Substitutions in a nanobody against CcdA

The target is cytochrome C biogenesis protein CcdA from Pseudomonadota, or possibly one domain of it: MKFIVIETTYPNLQQAKNLAEILLKNKFAACVQFQKIESTYVWEGKIENSHEILVSIKTISSFFDEIEKIIKKHHSYETPQIIATVINQGSKDYLEWVEKSLA

The starting nanobody, numbered sequentially along its chain as the target is: QVQLQESGGGLVQAGGSLRLSCAASGSISSSRALGWYRQAPGKEREFVAAINSYEVGTYADSVKGRFTISRDNAKNTVYLQMNSLKPEDTAVYYCAVFPRHPGGVGYWGQGTQVTVSS

Here is the predicted structure of the unmutated complex.
């Protein structure tokens, strides 16, 4: 079992909060955090900017597949960002709290 | 080119109902999410509702339980059923096509006025 952070983005906070409610109610996430970000990318040969909400989901690796399905089902992007970073180290009592918060 | 045409706005008394429609023309795949934003005078445009290709709806907290979003893929049209309308719902409502991916391109309609009198 590994602790992970799953990241996705939404075009607005209301859609991001909707995902968080689903994940928290099902106990697939211990904590969901939001950040306002600016995304820069190439679109049709031009550099474009957009404003998004970055969503960080604190969870465990065994829930990745279920969380991916939920994100895809409840997302307004066809191809949303869904990536996981392994938490190599964390304070013991915080990681214990994460595990206790999950199904 | 993508064109979005909203209809169904108007004046209604508080507690009443309206149904907004938006027909999307041009090269819009039925896999795109569709939705609605609104803008009241002196305020920023805010998210109201979205519906994806799985027909799963997402709503702003201020409209949950009162508004219902739906789509007809054969007509490339999205609908917003607005019930139990309040004066606070008074705004220009904009149809939207959401981006396909982070950093992608979305589209907006011209907007339709909804006015809810007390």

All structures and binding effects here are computed predictions, not measurements.

Is predicted binding to the target worse or better with A33G? Better. In the binder's CDR1, A33 rests against S76, in a target loop. G33 instead forms a backbone-to-backbone hydrogen bond with S76, perhaps because removing the methyl group lets the chains approach. The binder's G104 also gains a backbone hydrogen bond to target Y77, while its K64 loses a salt bridge to target E21. This design becomes the template, the best so far, on which further substitutions are made.

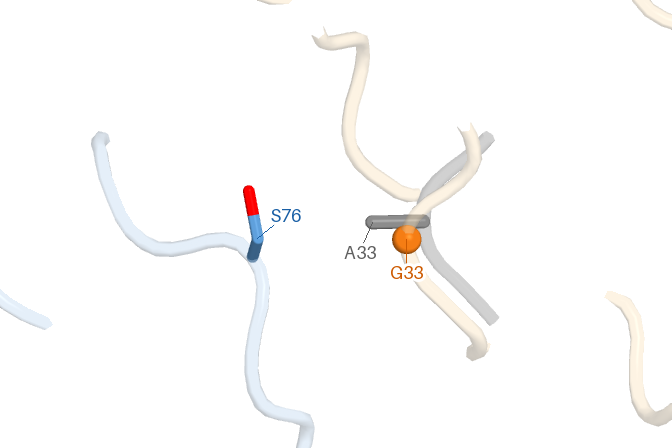
A33G beside target S76, with the old side chain in gray, the new in orange and target residues in blue. In every panel, a dashed line is a polar contact in that particular model; the text follows the consensus of the predictions, so the two can differ.

Is the binder expected to bind better with F98L? No, much worse. F98, in CDR3, lies against target P11 and S76, whereas leucine only grazes S76. The hydrogen bond from binder Y37 to target N12 also disappears. A flat ring seems to fill this space between target loops in a way that a smaller, branched side chain cannot.

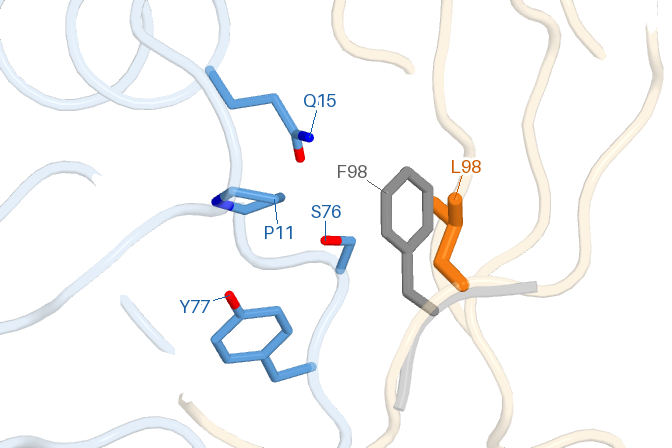
F98L with target P11, Q15, S76 and Y77.

Would T58Y be a gain or a loss for binding? A large predicted loss. In CDR2, T58 sits against Q15 and N18 of a target helix. Tyrosine trades these for contact with target H74 and H75 and hydrogen bonds to the backbone from K73 to H75. Meanwhile, binder D61, G103 and G104 lose their backbone hydrogen bonds to the target, suggesting that the bulky ring fits only by shifting the binder.

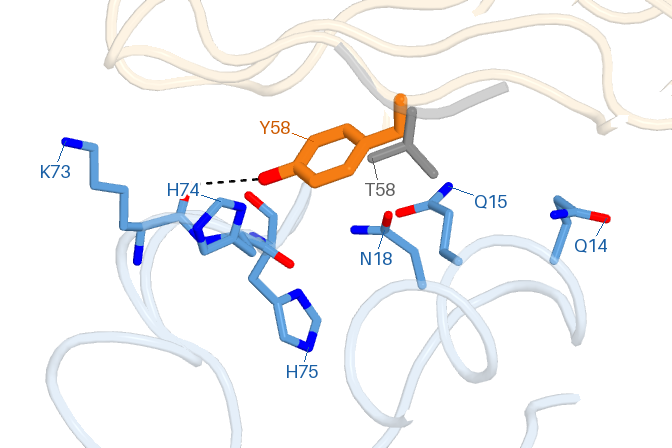
T58Y with target Q15, N18, K73, H74 and H75.

Does N52E count as a predicted gain, a loss or neutral? A large loss. The binder's N52, in CDR2, hydrogen-bonds to the backbone of target K73 and H75. Glutamate keeps the H75 bond and reaches target Q15, H74 and S76, but loses K73. It is longer and charged and lacks asparagine's hydrogen-donating amide, so it probably suits this stretch of backbone poorly.

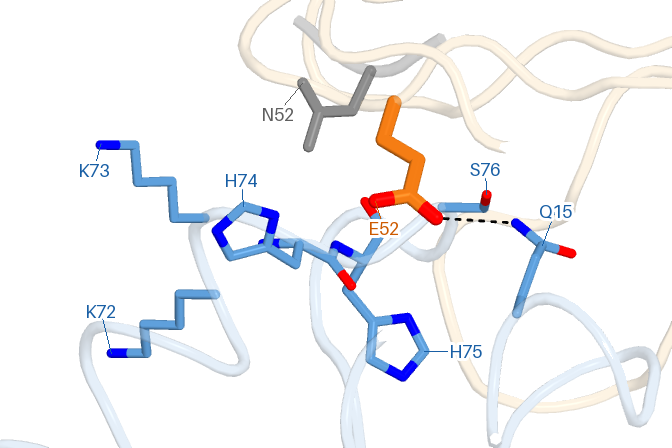
N52E with target Q15, K73, H74, H75 and S76.

Should Y59E bind better or worse than the template? Neither; it is predicted to bind about the same. Either residue at this CDR2 position only brushes target Q14, which may be why so different a side chain is tolerated. Binder S31 and Y54 loosen against target E78 and K73, at no evident cost. The template keeps Y59.

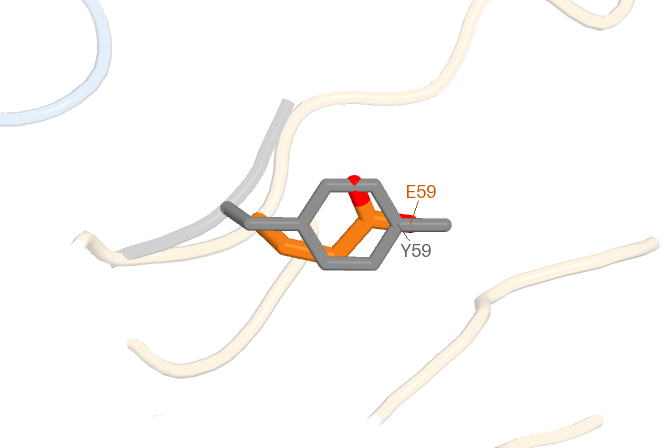
Y59E, with no target residue near enough to draw.

Is modelled binding worse or better with G106A? Better. Neither residue at this CDR3 position makes lasting contact with the target. Nearby, binder P99 gains a backbone hydrogen bond with target E78, and binder P102 moves from target Y77 and P80 to Y41. Alanine restricts the backbone more than glycine, so it may act indirectly by shaping the loop. The template is now A33G/G106A.

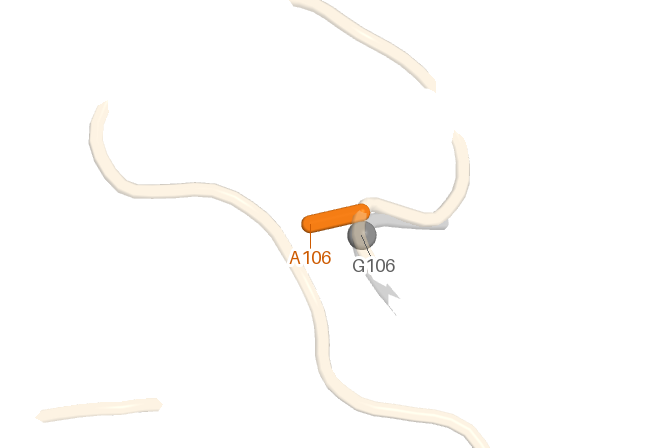
G106A, with no target residue close enough to show.

On this new template, is the binder predicted to bind better with F98L? No, much worse again. Leucine once more gives up target P11 and scarcely reaches S76, and binder Y37 again loses its bond to target N12. The repeat suggests that the problem belongs to leucine at this position, whichever residue is at 106.

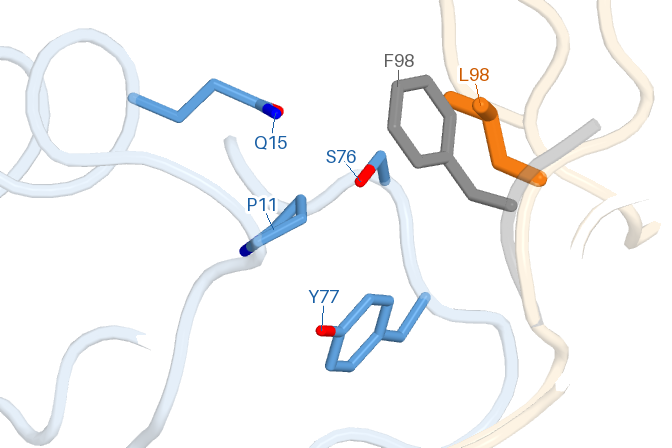
F98L on the A33G/G106A template, with target P11, Q15, S76 and Y77.

Would G104F be a gain or a loss? The prediction is a large loss. In CDR3, the backbone of G104 hydrogen-bonds to target Y77. Phenylalanine loses that bond and lies against Y41 and W43 on a target strand, while binder P99 loses its bond with target E78. The added aromatic contact apparently cannot make up for disturbing the loop.

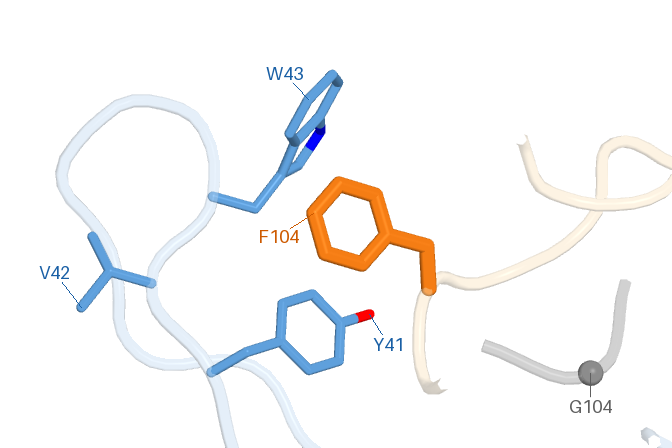
G104F with target Y41, V42 and W43, the old binder overlaid on the new pose.

Is G103D a gain, a loss or neutral in the model? A large loss. The backbone of G103, also in CDR3, hydrogen-bonds to E52 on a target strand. Aspartate ends up against target W43 instead, and binder P99 and R100 lose their backbone pairing with target E78 and T79. Repulsion from the target's E52 may contribute, or the loop may simply need glycine here.

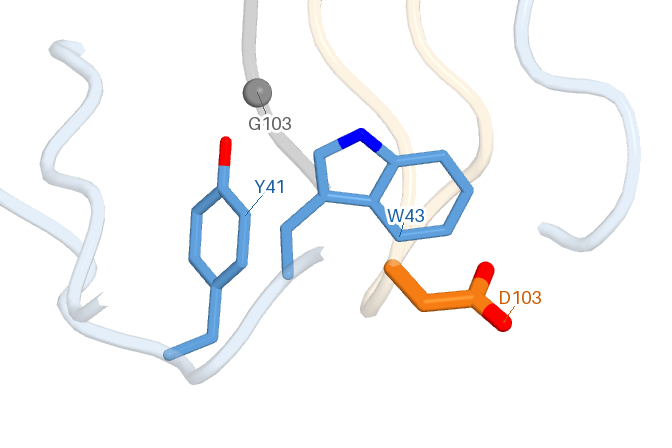
G103D with target Y41 and W43, the old binder overlaid on the new pose.

Is G33Q expected to bind better or worse than the template? Much worse. G33 meets target S76 backbone to backbone, and with glutamine no reliable bound arrangement emerges. There are thus no new contacts to interpret, but so close an approach probably leaves no room for a long side chain.

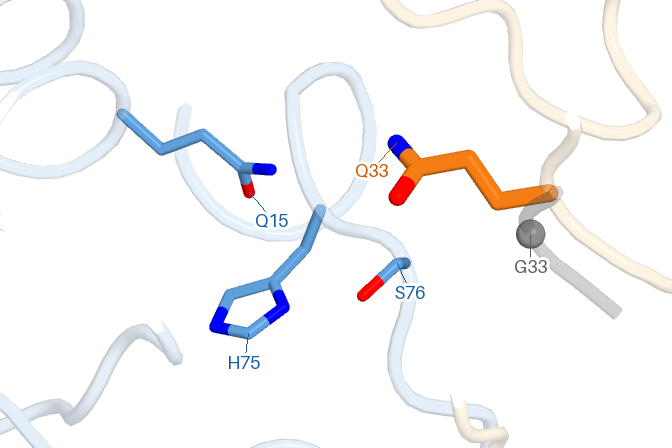
G33Q with target Q15, H75 and S76.

Is computed binding worse or better with P102W? Neither; it is essentially unchanged. Tryptophan leans on target Y41, as proline does from this CDR3 position. Binder H101 and G103 gain hydrogen bonds to target T79 and S50, without a net benefit. There seems to be room for a large side chain, but the template keeps proline.

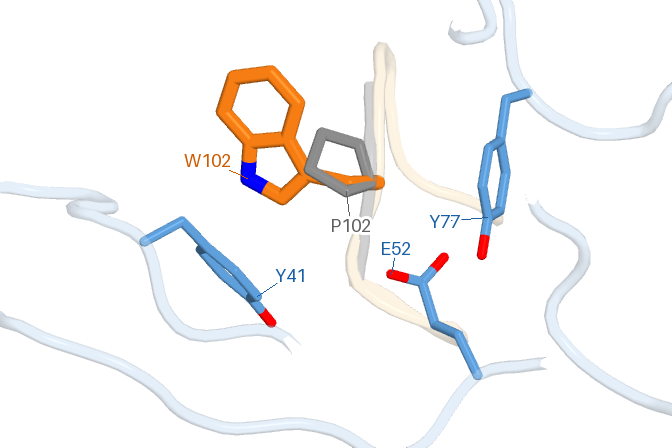
P102W with target Y41, E52 and Y77.

Is the binder predicted to bind better with N52G? No, worse. Without the asparagine side chain, the hydrogen bonds to the backbone of target K73 and H75 vanish, leaving only a faint contact with H75. Binder Y54 picks up target K72, which does not appear to compensate. Together with N52E, this points to a need for a short side chain that can donate hydrogen bonds.

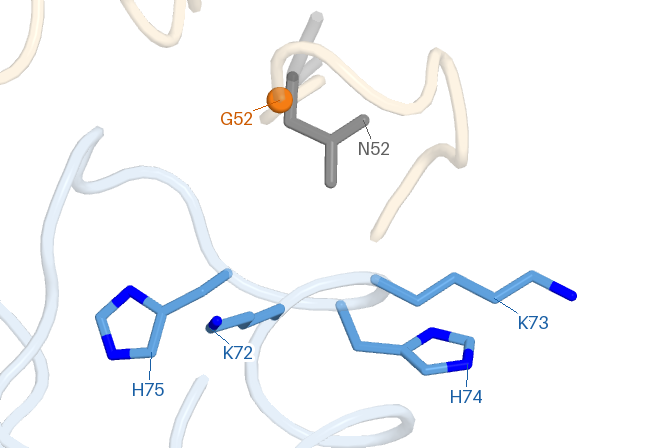
N52G with target K72, K73, H74 and H75.

Would P102M be a gain or a loss? A predicted gain. Methionine contacts target Y41 just as proline does, and binder P99 even loses its backbone bond with target E78, so the contacts do not explain the result. A flexible, sulfur-containing side chain may fit the aromatic ring better than rigid proline or tryptophan. The template becomes A33G/P102M/G106A.

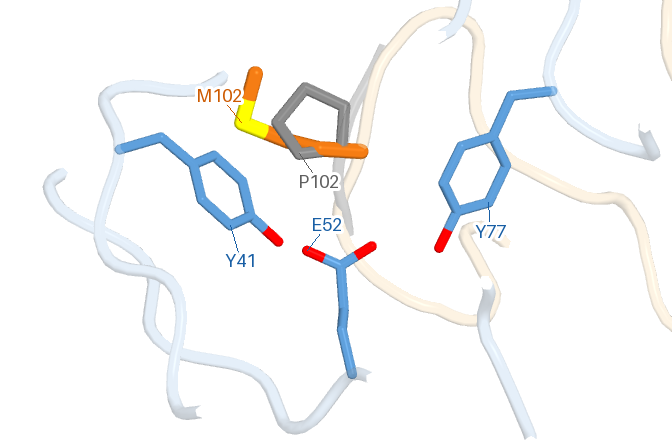
P102M with target Y41, E52 and Y77.

Is the reversion G33A a predicted gain, a loss or neutral? Neutral. Alanine again rests against target S76, replacing glycine's backbone hydrogen bond. Glycine's earlier advantage therefore seems to depend on the rest of the binder, and smallness may matter more here than that particular bond. The template retains G33.

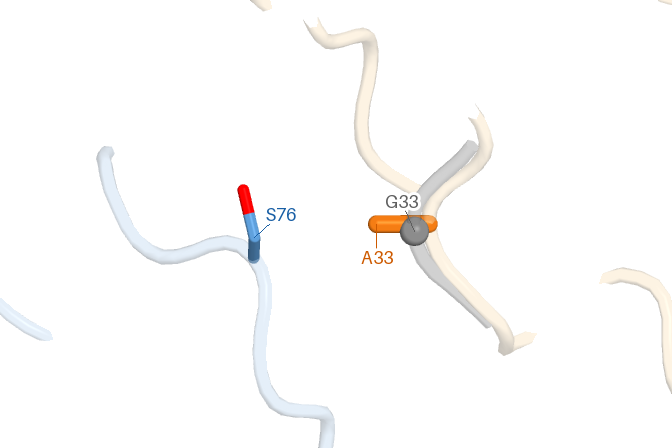
G33A beside target S76.

Should G103L bind better or worse than the template? Much worse, by prediction. Glycine's backbone bonds to target E52, whereas the leucine variant cannot be placed on the target with any confidence. Since both charged aspartate and nonpolar leucine fare badly, the likely requirement is glycine's small size or backbone freedom.

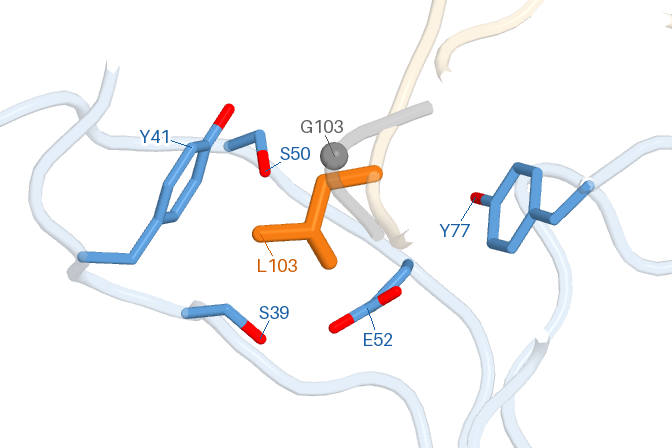
G103L with target S39, Y41, S50, E52 and Y77.

Is predicted binding worse or better with F98T? Much worse. Threonine stays against target S76 and hydrogen-bonds to its backbone, but does not reach P11 as phenylalanine does. Binder Y37 loses its bond to target N12, as it does with leucine. A new polar contact seems a poor substitute for the ring.

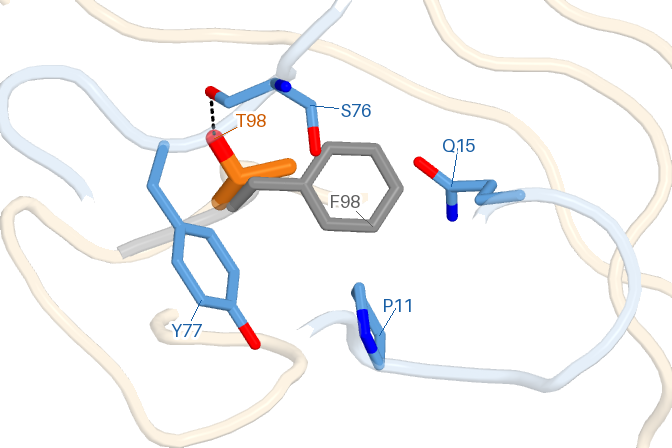
F98T with target P11, Q15, S76 and Y77.

Is the binder expected to bind better with F98H? No, worse, though the drop is smaller than with leucine or threonine. Histidine touches and hydrogen-bonds to target S76, yet the contact with target P11 and the bond from binder Y37 to target N12 are both lost. Its flat ring may partly stand in for phenylalanine while being too small and polar to replace it.

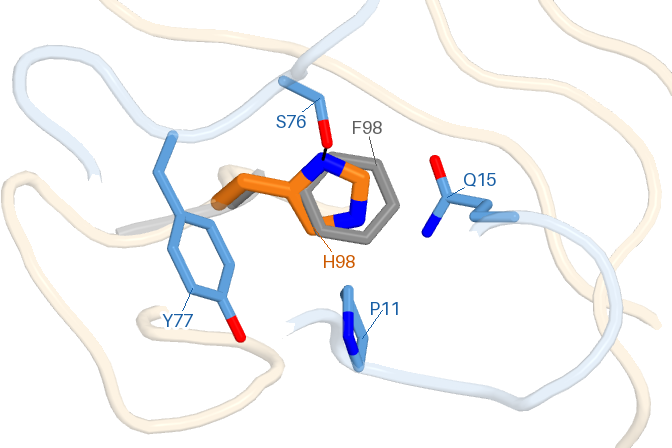
F98H with target P11, Q15, S76 and Y77.

Would T58S be a gain or a loss? In the model, neither. Serine exchanges threonine's snug contact with target Q15 and N18 for a hydrogen bond to Q15, and binder G33 loses its bond with target S76. Either small hydroxyl-bearing residue appears to fit beside this helix, unlike tyrosine. The template keeps T58.

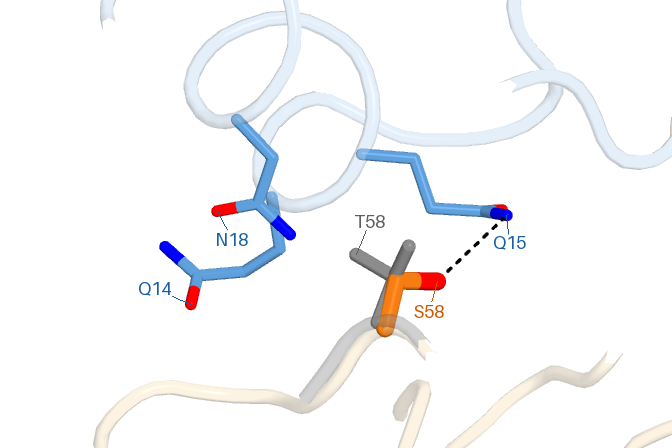
T58S with target Q14, Q15 and N18.

Is G104Y a predicted gain, a loss or neutral? A loss. Tyrosine lies against target P11 and gives up glycine's backbone hydrogen bond to target Y77. Binder G103 takes over the bond to Y77, which may be why the cost is lower than with phenylalanine, although the templates also differ. Neither ring matches glycine here.

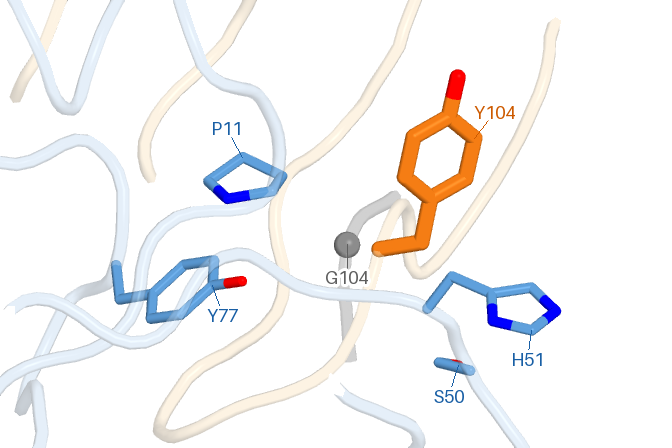
G104Y with target P11, S50, H51 and Y77.

The best design overall is A33G/P102M/G106A, with a confidently modelled interface and much better predicted binding than the starting nanobody: QVQLQESGGGLVQAGGSLRLSCAASGSISSSRGLGWYRQAPGKEREFVAAINSYEVGTYADSVKGRFTISRDNAKNTVYLQMNSLKPEDTAVYYCAVFPRHMGGVAYWGQGTQVTVSS

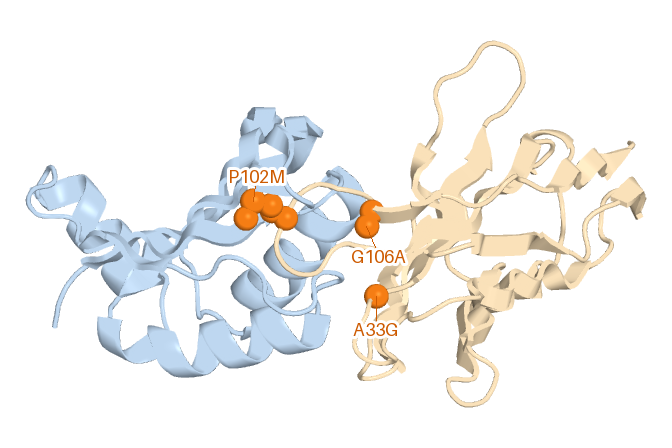
The final complex, with the target in pale blue, the binder in pale orange and side chains that differ from the start as orange spheres.

The predictions favor a binder that follows the target's backbone closely from K73 to T79. Binder N52 supplies a short amide for K73 and H75, and position 33 needs glycine or alanine beside S76. Phenylalanine is preferred at binder position 98, where it spans target P11 and S76 and seems to support the bond from binder Y37 to target N12. Binder R100 pairs with the target backbone at E78 and T79 and forms a salt bridge with E78, while binder S31 hydrogen-bonds to E78 and binder F47 covers target N12, Q14 and Q15, though none of these binder residues is varied here.

Elsewhere in the binder, the predictions favor methionine at 102 against target Y41, glycines at 103 and 104 with their backbones bonded to target E52 and Y77, alanine at 106, and threonine or serine at 58 beside target Q15. They argue against bulk at 33 or 58, side chains at 103 or 104, and replacing N52 or F98, even when a substitution creates new contacts of its own.